# Nanobody mutations at a pyridoxamine 5-phosphate oxidase interface

The nanobody covered a surface of bacterial pyridoxamine 5-phosphate oxidase where helices, strands and loops brought leucines, an isoleucine and aromatic side chains together with polar and acidic residues. All structures and binding effects described here were computed rather than measured.

Target sequence: MSTNLEQAAQEYRTLLQSFRSLCLATVDETGKPDLSYAPHVLSPKGWFYVFLSDLARHTGLLRASGCASVLLIEAEAQAQEIFVRKRISFQCQAVQVERESKEWGQIMAEFEQQFGEIVTLLKELEDFHLFRLTPESGLFVKGFGQAFSIGGDQLDELQHLAPGPKV

Starting nanobody: QVQLQESGGGLVQAGGSLRLSCAASGSLLSIIEMGWYRQAPGKLRELVAAITAKGTATYADSVKGRFTISRDNAKNTVYLQMNSLKAEDTAVYYCNARRFVDMVFTDYWGQGTQVTVSS

Predicted structure:
Amino acid sequence: MSTNLEQAAQEYRTLLQSFRSLCLATVDETGKPDLSYAPHVLSPKGWFYVFLSDLARHTGLLRASGCASVLLIEAEAQAQEIFVRKRISFQCQAVQVERESKEWGQIMAEFEQQFGEIVTLLKELEDFHLFRLTPESGLFVKGFGQAFSIGGDQLDELQHLAPGPKV
Amino acid sequence: QVQLQESGGGLVQAGGSLRLSCAASGSLLSIIEMGWYRQAPGKLRELVAAITAKGTATYADSVKGRFTISRDNAKNTVYLQMNSLKAEDTAVYYCNARRFVDMVFTDYWGQGTQVTVSS
Repeated sequence: MSTNLEQAAQEYRTLLQSFRSLCLATVDETGKPDLSYAPHVLSPKGWFYVFLSDLARHTGLLRASGCASVLLIEAEAQAQEIFVRKRISFQCQAVQVERESKEWGQIMAEFEQQFGEIVTLLKELEDFHLFRLTPESGLFVKGFGQAFSIGGDQLDELQHLAPGPKV
Repeated sequence: QVQLQESGGGLVQAGGSLRLSCAASGSLLSIIEMGWYRQAPGKLRELVAAITAKGTATYADSVKGRFTISRDNAKNTVYLQMNSLKAEDTAVYYCNARRFVDMVFTDYWGQGTQVTVSS
């Protein structure tokens, strides 16, 4: 692996771990998009988890469609260049995690560790639901001409994307 | 979308007791706490007691040991038992329900019930 690719991979991992919430894109039955955000937990396997109320539109959309896109993007105040803000996006499958499962217990403990007492209150409410967002494909952008696809079993293998044909 | 109806207020002699009730109706999804606030003339509305869905209660220092909050989840009703009442407990008491959705707290309020403690 080249030194440039290894540096990009390290930058990707650092950026990925720096976020406590994600932008969430969902879709209704007619293809109309909905945009929102949620605090998340990231597992070692590269899976995202969100804990959402039935009152929020994105909860029903996730349940019905079984898919979502996520965006992790640096704040505008941190961007050196607004046209190429550093960002990571994924196309994901979405599955509701059953409240009585081992996975639910493990992930909700992680939510409590990261976000504290508010999670202790919310997890007692039956209308809050845990969703697993499993990435199927991903993109990391760190600058002009510096875009990478994200792959591998743990979503940690980058491949530089070649620019399109010259016009 | 949440309606709260207080009852049980009135006039009571110092040292006496009252029990306030708050019946909740409408959409009760994502309500993390219910409780009681009070407001005396010329003062800000202040927390008296709150209770979570699991039954964990918190109290203002000025009422600890004298007031008890409880809830009946089957009736969607929250109660405030007020014992050893003092003149300074005189206020309008408001029921509150707090919802948390999309990182926003929303408070719902009842119309209030007057409690007057005579000495």

Numbering runs sequentially along each chain, without an antibody scheme. Initially, CDR1 Leu29 lay against target Leu55 and Asp127, while its neighbor Ser30 hydrogen-bonded to target Ser53 and Asp127. CDR2 touched target Leu121, and CDR3 covered target Tyr37, Pro39, Ser53, Leu55, Ile118 and Leu122.

## 1. Val101Tyr

The Val101Tyr variant was predicted to bind far better than the starting design. In CDR3, valine had touched target Ser53 and Leu55, whereas tyrosine lay against Leu55 and Ala56. Binder Asp102 also gained contact with target Ala56, while binder Ser30 lost target Phe128. The broad ring probably covered this nonpolar loop more fully, and the variant became the working design.

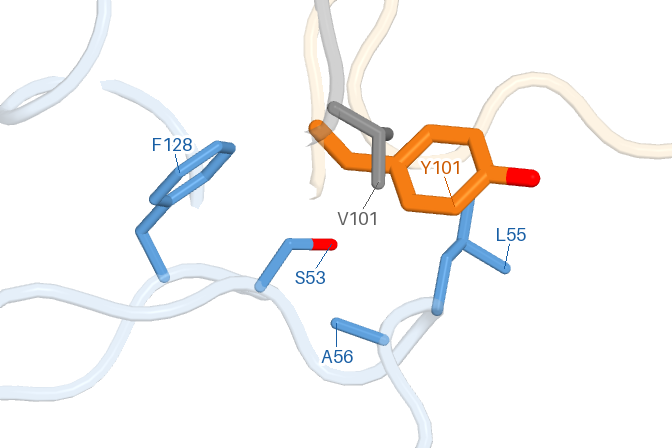
Val101Tyr, with the old side chain gray, the new one orange, and target Ser53, Leu55, Ala56 and Phe128 blue. Each close-up shows one of several predicted models, with close polar atoms joined by dashes; some don't hold up in repeat predictions, and the text doesn't count them.

## 2. Ile32Leu

Predicted binding with Ile32Leu held about level. This CDR1 residue kept its contact with target Leu121 and added Leu122, suggesting that either isomer suited the hydrophobic helix face. The working design retained isoleucine.

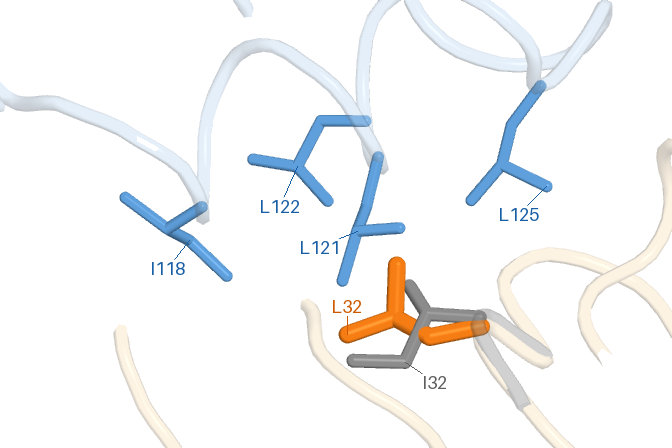
Ile32Leu beside target Ile118, Leu121, Leu122 and Leu125.

## 3. Thr56Arg

Thr56Arg improved the computed affinity. The CDR2 threonine had made no persistent contact, but the longer, positively charged arginine formed salt bridges with target Glu117 and Glu124. Binder Ala53 also gained a backbone hydrogen bond to target Glu124. Charge complementarity likely explained the gain, and the mutation was carried forward.

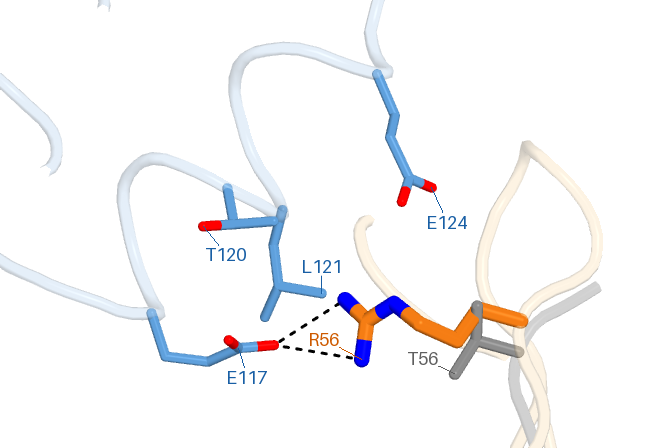
Thr56Arg beside target Glu117, Thr120, Leu121 and Glu124.

## 4. Phe100His

Phe100His produced a large loss of predicted affinity. The CDR3 phenylalanine had rested on target Ile118 and Leu122, aliphatic residues that would plausibly suit a polar imidazole less well. The variant could not be placed reliably, so its contacts were unknown, and it was discarded.

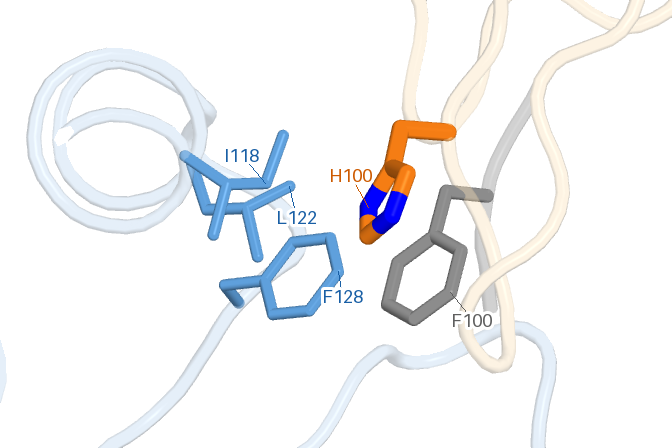
Phe100His beside target Ile118, Leu122 and Phe128.

## 5. Tyr101Trp

The modelled interface with Tyr101Trp was far worse than that of the working design. Tryptophan still touched target Leu55 and Ala56, but binder Asp102 lost target Ala56 and binder Met103 lost target Tyr37. The bulkier indole may have displaced the adjoining stretch of CDR3. Tyrosine stayed.

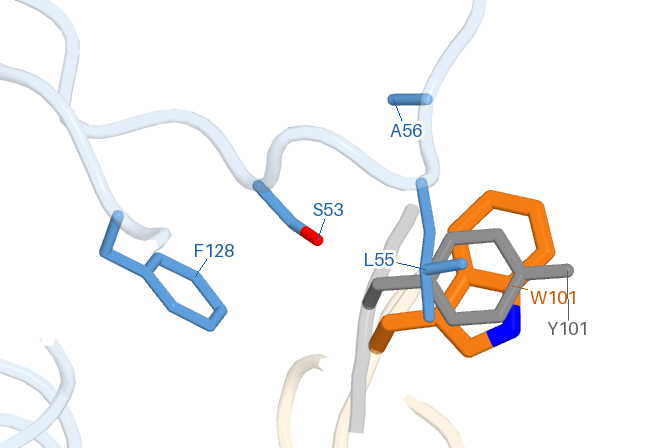
Tyr101Trp beside target Ser53, Leu55, Ala56 and Phe128.

## 6. Leu29Tyr

Taken on its own, Leu29Tyr strongly disfavored predicted binding. The CDR1 leucine had fitted against target Leu55 and Asp127, and no dependable arrangement emerged for tyrosine. Crowding by the larger ring was possible but unconfirmed. Leucine was retained.

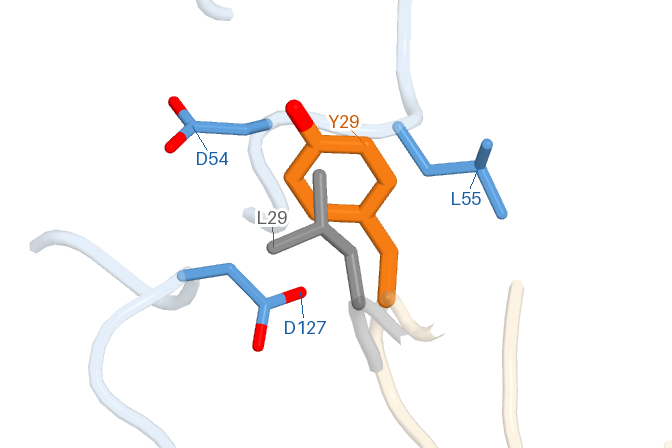
Leu29Tyr beside target Asp54, Leu55 and Asp127.

## 7. Asp102Ser

The Asp102Ser variant was predicted to bind far worse than the working design. The CDR3 aspartate had contacted target Ala56, whereas serine only grazed target Tyr37. Binder Thr52, Ala53 and Met103 also lost interactions with target Leu121, Glu124 and Tyr37, respectively. Losses across two loops suggested that aspartate helped seat the nanobody, and it was kept.

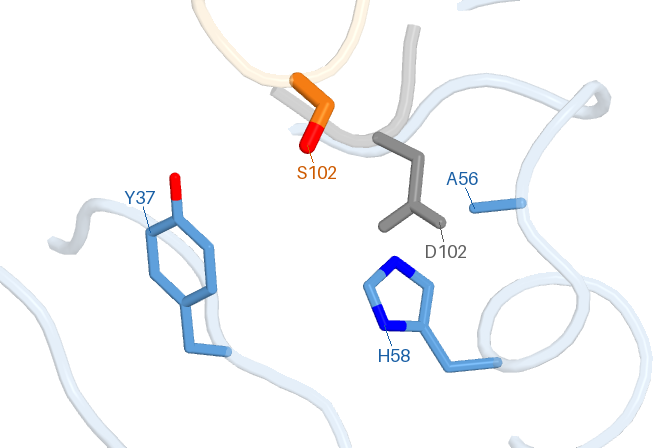
Asp102Ser beside target Tyr37, Ala56 and His58.

## 8. Tyr101Ile

Computed binding with Tyr101Ile worsened sharply. The mutation removed the ring covering target Leu55 and Ala56, and the resulting complex was too uncertain to show whether anything replaced those contacts. The working design was unchanged.

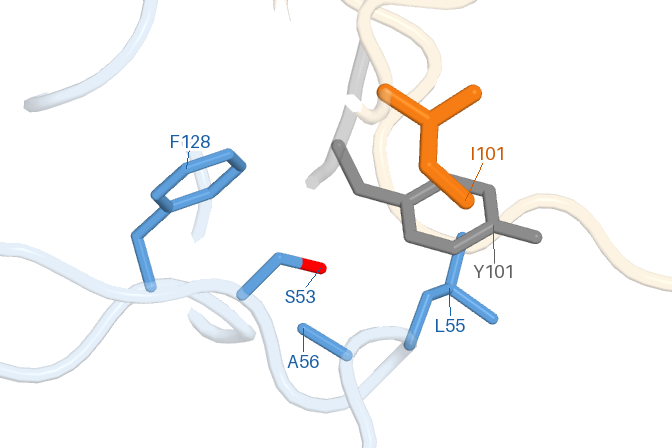
Tyr101Ile beside target Ser53, Leu55, Ala56 and Phe128.

## 9. Thr52Ser

Thr52Ser raised the predicted affinity. The CDR2 threonine had touched target Leu121 and hydrogen-bonded to Glu124; serine kept only the hydrogen bond. Binder Arg99 also drew back from target Leu55. These losses did not explain the gain, although removing a methyl group may have let CDR2 settle more comfortably. Serine entered the working design.

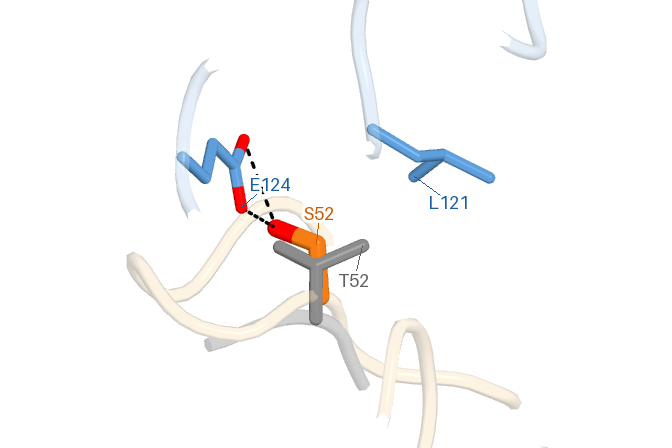
Thr52Ser beside target Leu121 and Glu124.

## 10. Arg99Met

Arg99Met gave a loss of predicted affinity. The CDR3 arginine had only brushed target Leu55, whereas methionine made fuller contact with it, so the contacts did not account for the decline. Arginine was retained.

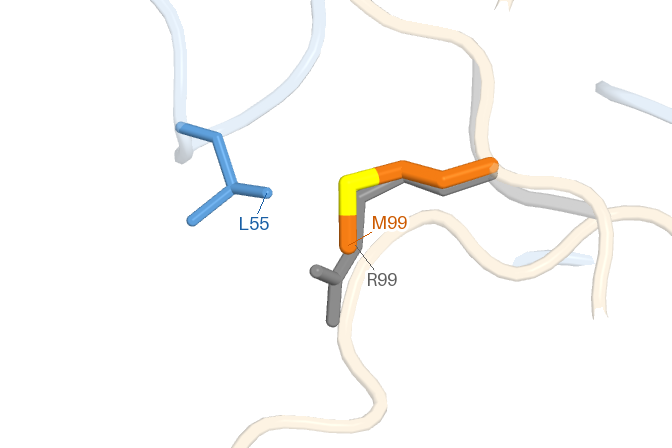
Arg99Met beside target Leu55.

## 11. Met103Gly

With Met103Gly, the modelled interface was much poorer than that of the working design. The CDR3 methionine had lain across target strand residues Tyr37 and Pro39, while glycine made no lasting contact. Binder Ile32 and Asp102 also lost target Leu125 and Ala56, respectively. Reduced hydrophobic burial and a looser backbone probably both contributed. The mutation was dropped.

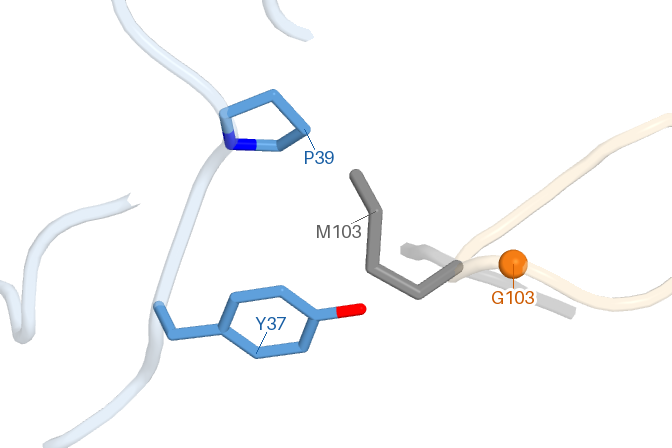
Met103Gly beside target Tyr37 and Pro39.

## 12. Tyr101Val

By itself, the reversion Tyr101Val weighed heavily against predicted binding. Valine kept target Leu55 but did not reach Ala56, and binder Ile32 lost target Leu125. The ring's greater reach apparently still mattered after the CDR2 mutations, and tyrosine remained.

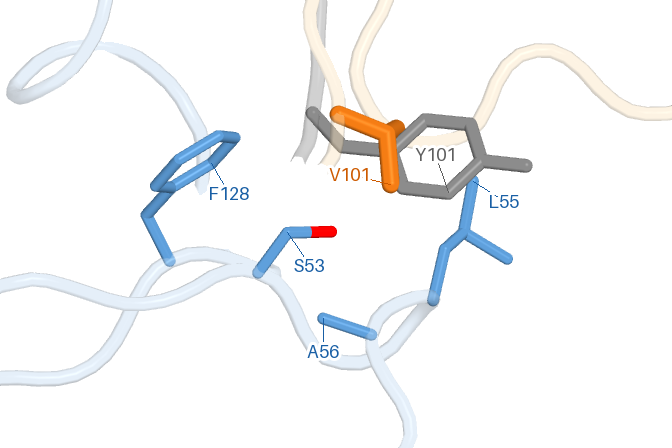
Tyr101Val beside target Ser53, Leu55, Ala56 and Phe128.

## 13. Phe100His

Phe100His, now combined with binder Ser52, was predicted to bind far worse than the working design. Here phenylalanine touched only target Leu122, while histidine touched both Ile118 and Leu122. The drop therefore seemed to reflect the cost of placing a polar ring against hydrophobic side chains. Phenylalanine was kept.

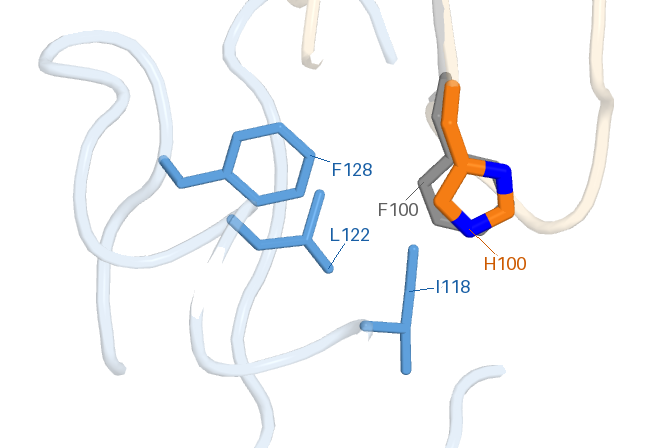
Phe100His with target Ile118, Leu122 and Phe128.

## 14. Tyr101Arg

Expected binding with Tyr101Arg fell steeply, and the variant was set aside. No trustworthy placement was obtained, but a flexible, charged side chain was plausibly a poor substitute for a ring lying on target Leu55 and Ala56.

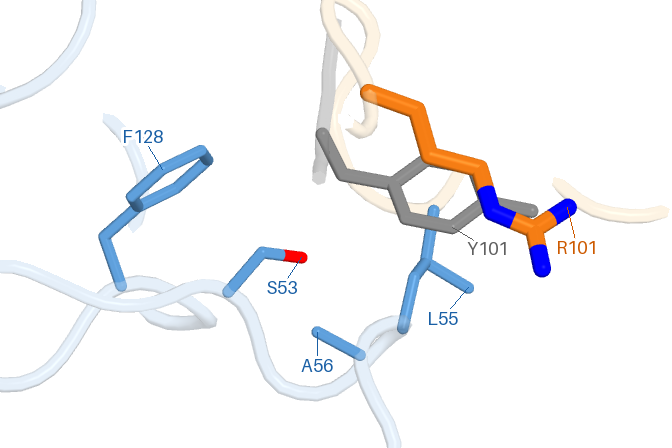
Tyr101Arg beside target Ser53, Leu55, Ala56 and Phe128.

## 15. Ser52Arg

Ser52Arg greatly lowered the computed affinity. Arginine replaced serine's hydrogen bond to target Glu124 with a salt bridge and pressed against Leu121 and Glu124. However, binder Ala53 and Lys54 lost their backbone hydrogen bonds to that glutamate, and binder Glu33 lost target Leu121. The long side chain probably pushed CDR2 out of its close fit. Serine stayed.

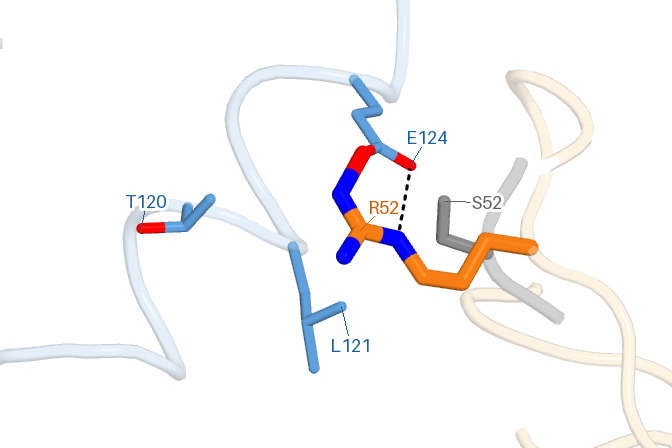
Ser52Arg beside target Thr120, Leu121 and Glu124.

## 16. Arg56Asp

Arg56Asp led to a large predicted affinity loss. The salt bridge to target Glu124 disappeared, and aspartate found no stable partner. Binder Ser52, Ala53 and Lys54 all lost their hydrogen bonds to the same glutamate, although binder Arg99 regained target Leu55. Repulsion between like charges likely disrupted the CDR2 network. Arginine was kept.

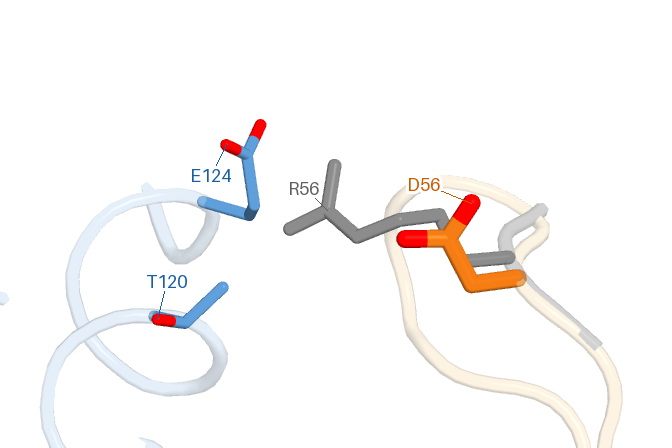
Arg56Asp beside target Thr120 and Glu124.

## 17. Tyr101Ile

Tyr101Ile, this time alongside binder Ser52, gave a modelled interface far worse than that of the working design. Isoleucine touched target Leu55 but missed Ala56, and binder Ile32 and Asp102 lost target Leu125 and Ala56, respectively. Like valine, this branched side chain seemed unable to span the loop. It was not adopted.

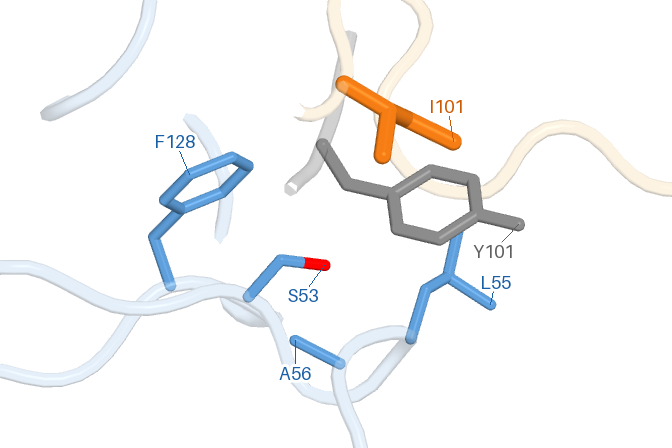
Tyr101Ile with target Ser53, Leu55, Ala56 and Phe128.

## Final design and target preferences

The best design was Thr52Ser/Thr56Arg/Val101Tyr, which had a confidently modelled interface and was predicted to bind far better than the starting nanobody.

Final sequence: QVQLQESGGGLVQAGGSLRLSCAASGSLLSIIEMGWYRQAPGKLRELVAAISAKGRATYADSVKGRFTISRDNAKNTVYLQMNSLKAEDTAVYYCNARRFYDMVFTDYWGQGTQVTVSS

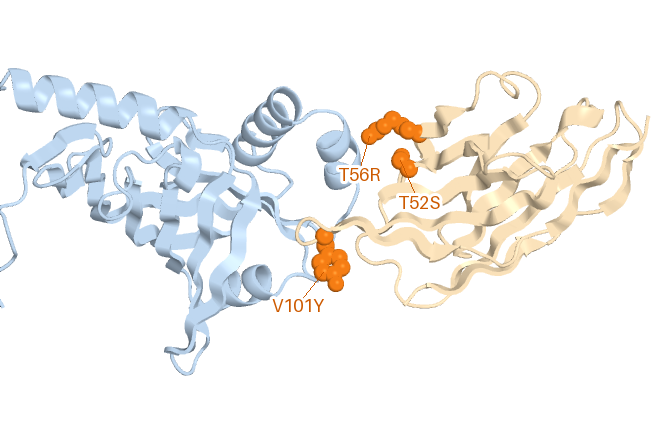
The final complex, with the target pale blue, the binder pale orange, and side chains differing from the start as orange spheres.

The predictions favored well-fitted aromatic and hydrophobic side chains over the target's nonpolar patches: binder Tyr101 on target Leu55 and Ala56, binder Phe100 on target Leu122, and binder Met103 on target Tyr37 and Pro39. They also favored retaining binder Leu29, Arg99 and Asp102, each tested against only one alternative, while position 32 accepted isoleucine or leucine. Binder Ser30 and Phe105 contacted the target but were never varied.

Around target Glu124, the preferred arrangement was polar, with a small hydroxyl side chain at binder position 52, backbone hydrogen bonds from positions 53 and 54, and a long, positive side chain at 56.

The predictions argued against bulk at binder positions 29 and 52, negative charge at 56, histidine at 100, glycine at 103, and valine, isoleucine, tryptophan or arginine at 101. They favored preserving the fit of neighboring residues over adding a contact, even a salt bridge, at their expense.